Interviewer: The target is the tRNA(fMet)-specific endonuclease VapC.

Target sequence: MYLLDTHYCSLILLENQAIIQTIEQIGETNIATSVITAGELIYMAENSKNKQQNLSLINHFIEDIRVYYIDEEIAKVYGQIKAALIKEFGPQQKTKRKTTKITELGFDENDLWIAAITRFHDLTLVTSDSDFTRIQTVINLTLENWRT

Starting minibinder: MRYLRGEEAEERRERLERFLRRVAEDPEARELYERIKDNATLIFQAVMAGPPDDMDGAVEELKELARAAR

Backbone model:
Amino acid sequence: MYLLDTHYCSLILLENQAIIQTIEQIGETNIATSVITAGELIYMAENSKNKQQNLSLINHFIEDIRVYYIDEEIAKVYGQIKAALIKEFGPQQKTKRKTTKITELGFDENDLWIAAITRFHDLTLVTSDSDFTRIQTVINLTLENWRT
Amino acid sequence: MRYLRGEEAEERRERLERFLRRVAEDPEARELYERIKDNATLIFQAVMAGPPDDMDGAVEELKELARAAR
Repeated sequence: MYLLDTHYCSLILLENQAIIQTIEQIGETNIATSVITAGELIYMAENSKNKQQNLSLINHFIEDIRVYYIDEEIAKVYGQIKAALIKEFGPQQKTKRKTTKITELGFDENDLWIAAITRFHDLTLVTSDSDFTRIQTVINLTLENWRT
Repeated sequence: MRYLRGEEAEERRERLERFLRRVAEDPEARELYERIKDNATLIFQAVMAGPPDDMDGAVEELKELARAAR
């Protein structure tokens, strides 16, 4: 099962023929995205001048792709990842770590949630974002980049 | 992903083609596009920015997104 990030979902929405062919070869039943990506796509539509048409496009896409959601089990994995990242990349002093924001270390909160979903369901995350290789130092993640 | 086939999919392909032709006509847009063309999310945002036939607006959104991404 391949979990596509927002970049790869955007390629589908742009009608990128190479990605569409790859999905057809893999099989659509092996393709999914996360509720995190769904939220990012909806935000882009909400923030556009062509809002109603873009919301319709995004809602149809979300209805036709498998979507992984967040629950208590995902939240546990998220908390473990976040604590591990602050320990690995944050300050050595415990009192400074208590006030360290993950964004100060160059991570996006959405990426931590995507990583948590990926890890809990033992998925292959399809991404070109190098932040996931930094996250991979503290948890076991299977990553692929479909541009190599 | 059958939802991307038919009339709506053809309209999106044509919209992207019009966008790219308009980018090619603007030297600043061409340069900025080359910087971010591998970021499909930013390209999709630019194409979605305004009405399907307002390519000038889409090109201006591309420029803003490309400048901010640096």

All structures and binding effects here are computed predictions, not measurements.

What happens when the binder takes Glu8Ser in helix 1 and Ala49Val in a loop?

Designer: The pair is predicted to be deleterious. Glu8 only grazes target His60, while Ala49 makes a backbone-to-backbone hydrogen bond with target Lys49. The variant cannot be placed reliably on the target, so neither swap can be singled out.

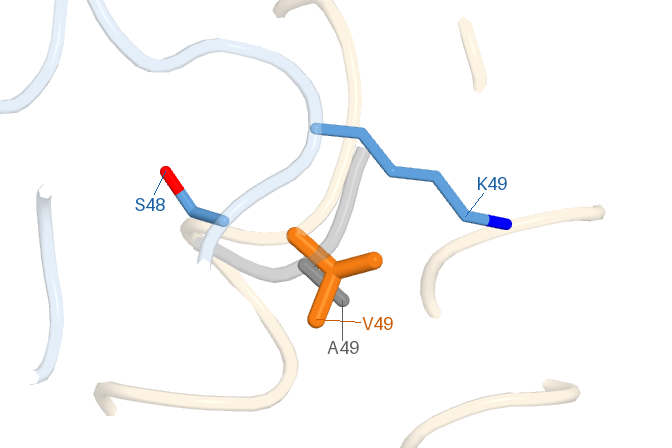
Ala49Val near target Ser48 and Lys49, with the old side chain gray, the new one orange and target residues blue. These views use one predicted model apiece and draw its polar contacts as dashes; the text follows the consensus of the predictions, so the two can differ.

Interviewer: And Tyr3Leu, in the binder's N-terminal loop?

Designer: It is superior by the score and becomes the parent, the design that further swaps build on. Tyrosine rests against target Phe61 and Asp64. Leucine keeps Phe61, reaches target Leu57 and hydrogen-bonds to Asp64 through its backbone. A smaller nonpolar side chain may fit this hydrophobic patch better.

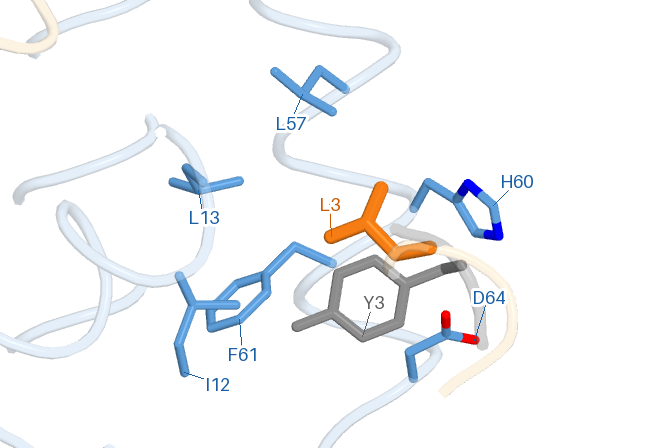
Tyr3Leu with target Leu57, Phe61 and Asp64.

Interviewer: What about Met1Asn, at the binder's tip?

Designer: That is predicted to be neutral, so the parent stays. Methionine contacts target Glu28 and Ile65, whereas asparagine just brushes Asp64. Binder Leu3 switches its backbone hydrogen bond from Asp64 to Glu28, so the loop may compensate by shifting.

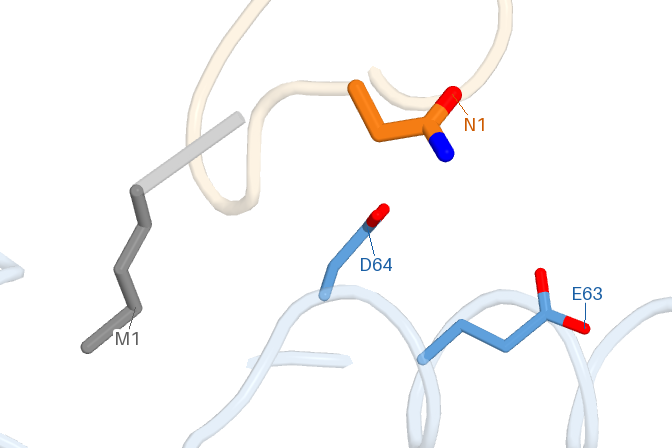
Met1Asn near target Glu63 and Asp64, with the old binder overlaid on the new pose.

Interviewer: How does Leu16Ser in helix 1 fare?

Designer: It is predicted to be beneficial and joins Leu3 in the parent. Leu16 leans on target Leu14, while serine hydrogen-bonds to that residue's backbone. The small hydroxyl may locate the helix more precisely than a greasy contact does.

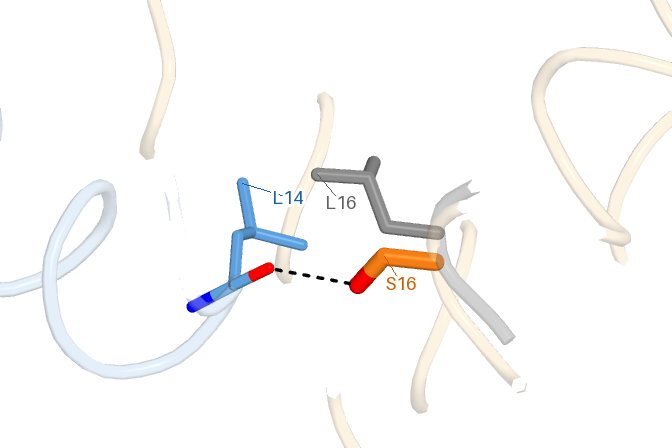
Leu16Ser beside target Leu14.

Interviewer: Suppose Arg12Trp in helix 1 comes with the loop swap Asp38Tyr.

Designer: The result is far inferior by the score. Tryptophan keeps arginine's contact with target Leu57 but cannot form its salt bridge to Glu15. Position 38 loses its backbone hydrogen bond to target His7, and binder Ser16 loses its bond too. Any of these polar losses could contribute.

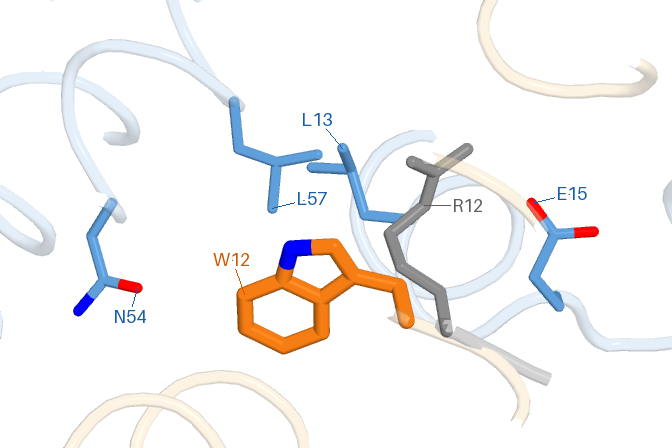
Arg12Trp with target Leu13, Glu15, Asn54 and Leu57.

Interviewer: What does Leu4Met do in the N-terminal loop?

Designer: The prediction is neutral, and Leu4 stays. Leucine touches target Ile20, and methionine extends to Ile23 and Glu28 as well. That wider reach brings no evident advantage.

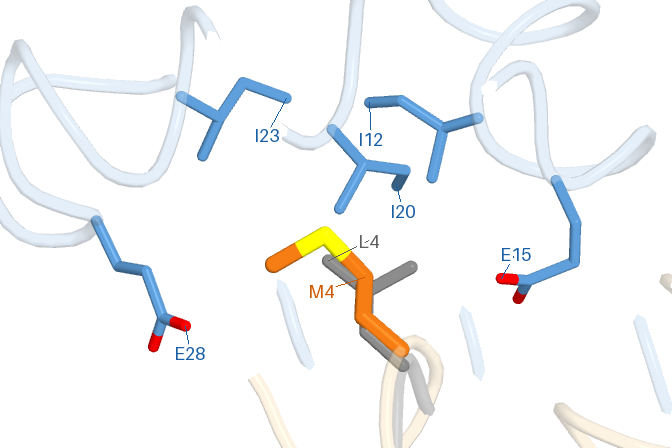
Leu4Met among target Ile20, Ile23 and Glu28.

Interviewer: And Arg2Lys with Leu3Tyr, in the same loop?

Designer: Together they are predicted to be strongly deleterious. Both positions keep their backbone hydrogen bonds to target Asp64, and tyrosine even adds target Ile12 and Leu13. The contacts don't explain the drop. It agrees with the earlier preference for leucine, but Lys2 may share the blame.

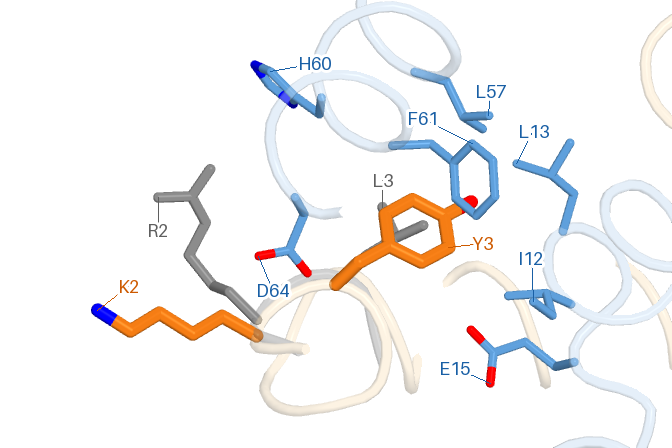
Leu3Tyr and Arg2Lys with target Ile12, Leu13, Phe61 and Asp64.

Interviewer: What comes of Asn39Asp, just before helix 3?

Designer: It is level with the parent by the score and isn't kept. Either residue only skims target His7, so the added charge probably has little to act on.

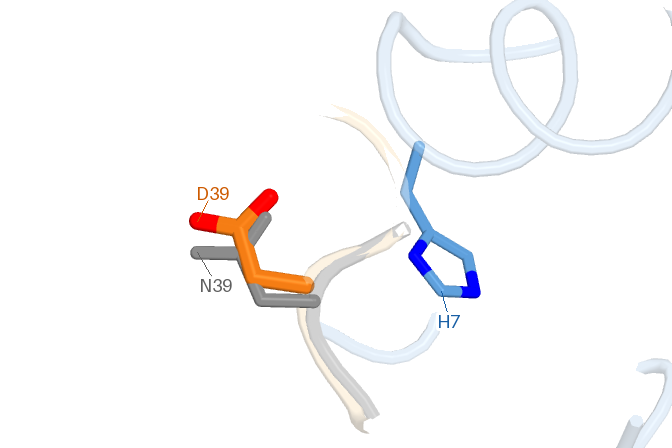
Asn39Asp beside target His7.

Interviewer: How about Leu3Arg?

Designer: That swap is inferior by the score. Arginine forms salt bridges with target Glu63 and Asp64 but leaves Phe61. Binder Arg2 also loses its backbone bond to Asp64, and Leu4 comes off target Ile20. The new charge pairs apparently don't repay those losses.

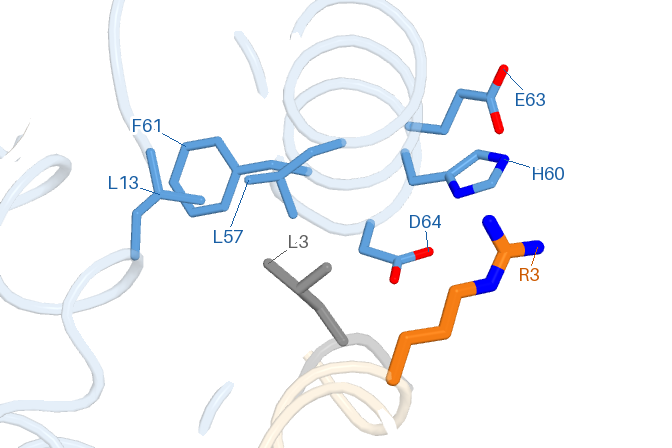
Leu3Arg with target Phe61, Glu63 and Asp64.

Interviewer: What if Leu3Ala is paired with Leu4Gln?

Designer: This round is predicted to be deleterious. The leucines touch target Phe61, Asp64 and Ile20 between them, while neither replacement holds a lasting contact. Shortening one and making the other polar seems to loosen the loop, though their effects can't be separated.

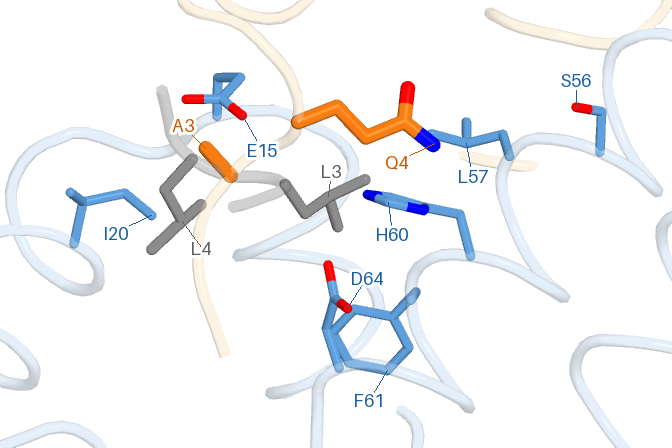
Leu3Ala and Leu4Gln with target Ile20, Phe61 and Asp64.

Interviewer: And Leu3Asn alone?

Designer: By the score, it is far inferior. Asparagine retains the backbone hydrogen bond to target Asp64 but no longer nestles against that residue or Phe61. Since it is about leucine's size, this suggests that nonpolar character matters here.

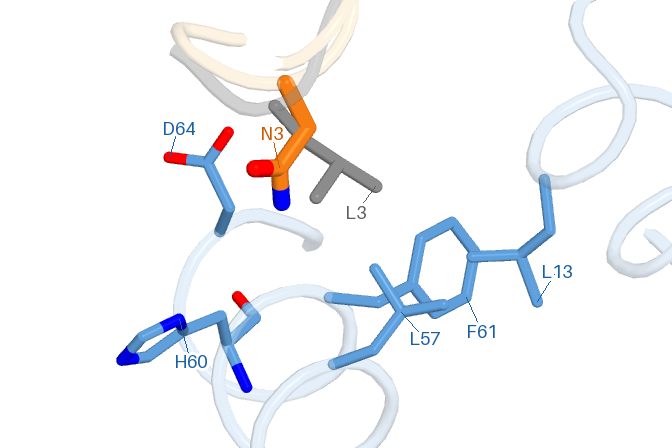
Leu3Asn with target Leu57, Phe61 and Asp64.

Interviewer: Where does Leu3Lys land?

Designer: It is predicted to be deleterious. Lysine still lies against target Asp64, but gives up the backbone bond and the Phe61 contact. As with arginine, binder Arg2 and Leu4 lose contacts too, so a charge here may unsettle its neighbours.

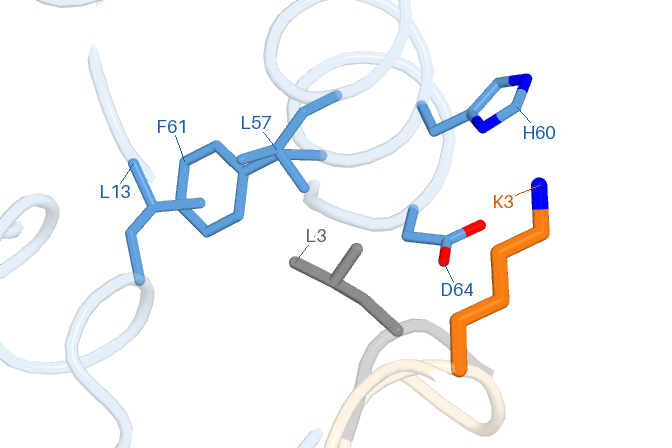
Leu3Lys with target His60, Phe61 and Asp64.

Interviewer: What about Arg12Pro in helix 1?

Designer: A strongly deleterious effect is predicted. Arginine pairs with target Glu15 and touches Leu57, while the proline variant has no trustworthy bound structure. Proline removes the charge and lacks the amide hydrogen a helix needs, and either could be responsible.

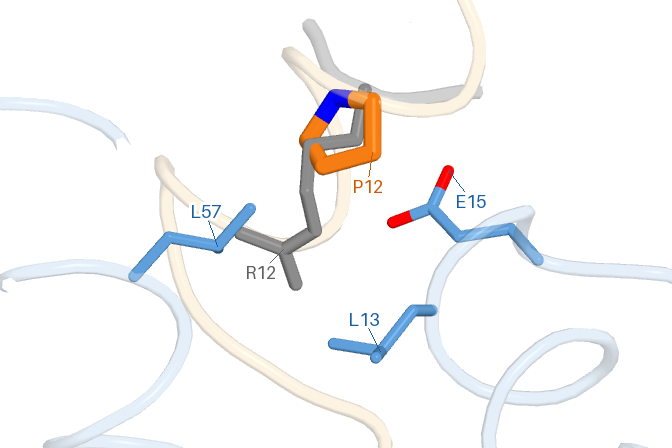
Arg12Pro with target Leu13, Glu15 and Leu57.

Interviewer: And Leu3Arg together with Gly50Phe, in the loop after helix 3?

Designer: The combination is inferior by the score. Arg3 sits against target His60 instead of Phe61 and Asp64. Phe50 trades glycine's backbone hydrogen bond to target Asn50 for contact with Lys49. Leu3Arg is already unfavorable alone, so phenylalanine's own effect is unclear.

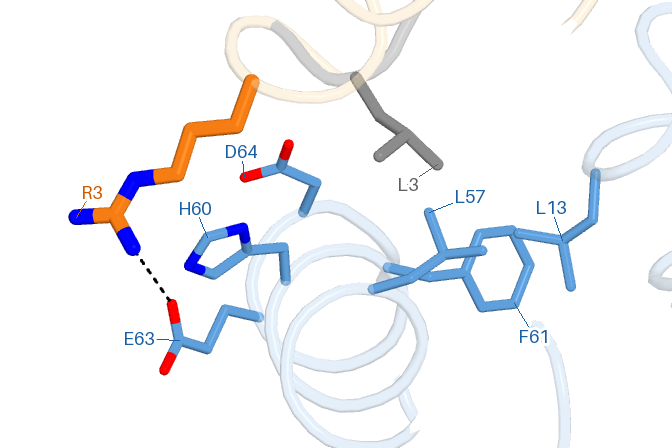
Leu3Arg with target His60, Phe61 and Asp64.

Interviewer: How does Arg13Asn in helix 1 compare?

Designer: It is far inferior to the parent by the score. Both residues touch target Glu15, and only binder Met1's contact with target Asp64 disappears, which hardly explains so large a fall. Losing positive charge near Glu15 is one possibility.

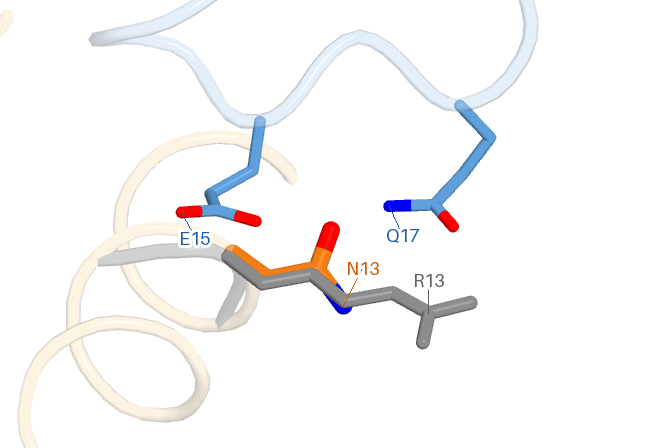
Arg13Asn beside target Glu15 and Gln17.

Interviewer: What happens with Ile43Thr and Met48Phe in helix 3?

Designer: They are predicted to be beneficial, and both enter the parent. Threonine preserves the contact with target Leu14. Phe48 keeps the backbone hydrogen bond to target Asn54 and adds one to Asn50, which binder Ala49 releases. Binder Glu61 gains a salt bridge with target Lys49. The helix may settle more favorably, but neither swap can take sole credit.

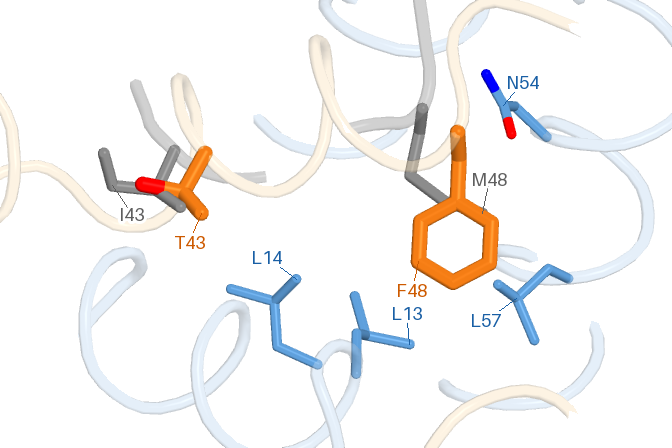
Met48Phe and Ile43Thr with target Leu13, Leu14, Asn54 and Leu57.

Interviewer: And Phe44Gly with Val47Ser, on that same helix?

Designer: That round is predicted to be strongly deleterious, so the parent stands. Phe44 lies among target Leu13, Leu14, Met44, Asn54 and Leu57, and Val47 also meets Leu14. The variant's placement is too uncertain to read. The swaps probably strip away a hydrophobic anchor, and glycine may also weaken the helix.

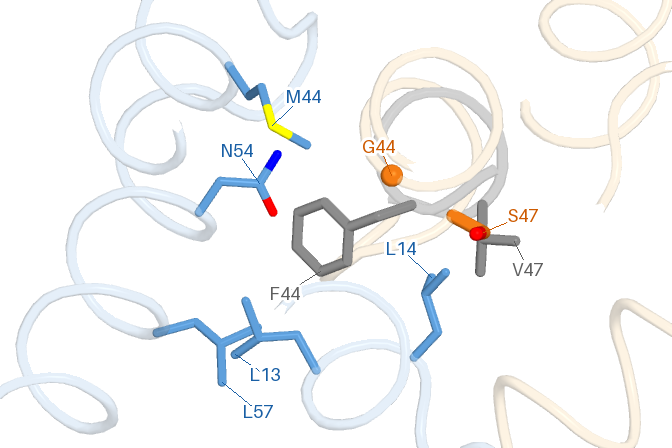
Phe44Gly and Val47Ser with target Leu13, Leu14, Met44, Asn54 and Leu57.

Interviewer: Which design is best overall?

Designer: The one carrying Tyr3Leu, Leu16Ser, Ile43Thr and Met48Phe. It is far superior to the start by the score, and its interface is modelled with confidence.

Final sequence: MRLLRGEEAEERRERSERFLRRVAEDPEARELYERIKDNATLTFQAVFAGPPDDMDGAVEELKELARAAR

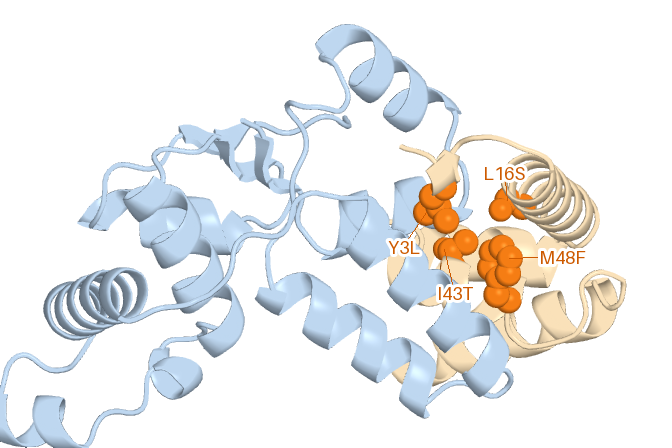
The whole final complex, with the target pale blue, the binder pale orange and side chains that differ from the start as orange spheres.

Interviewer: So what does this target want from a binder?

Designer: The predictions favor leucine at binder position 3, against target Phe61, and a hydrophobic face on helix 3, where Phe44 and Val47 cover the patch around target Leu14. Thr43 and Phe48 are favored as a pair. On helix 1, they favor arginines at 12 and 13 near target Glu15, and serine at 16 to bond with the backbone of target Leu14. Binder Asp38, Ala40 and Thr41 supply modelled hydrogen bonds to target His7 and Ser10, while positions 1, 4 and 39 tolerate the single swaps tried.

The predictions argue against polar or charged residues at binder position 3, even when salt bridges form, and against tyrosine there. They also discourage replacing Arg12 or Arg13, or paring down Phe44 and Val47 together.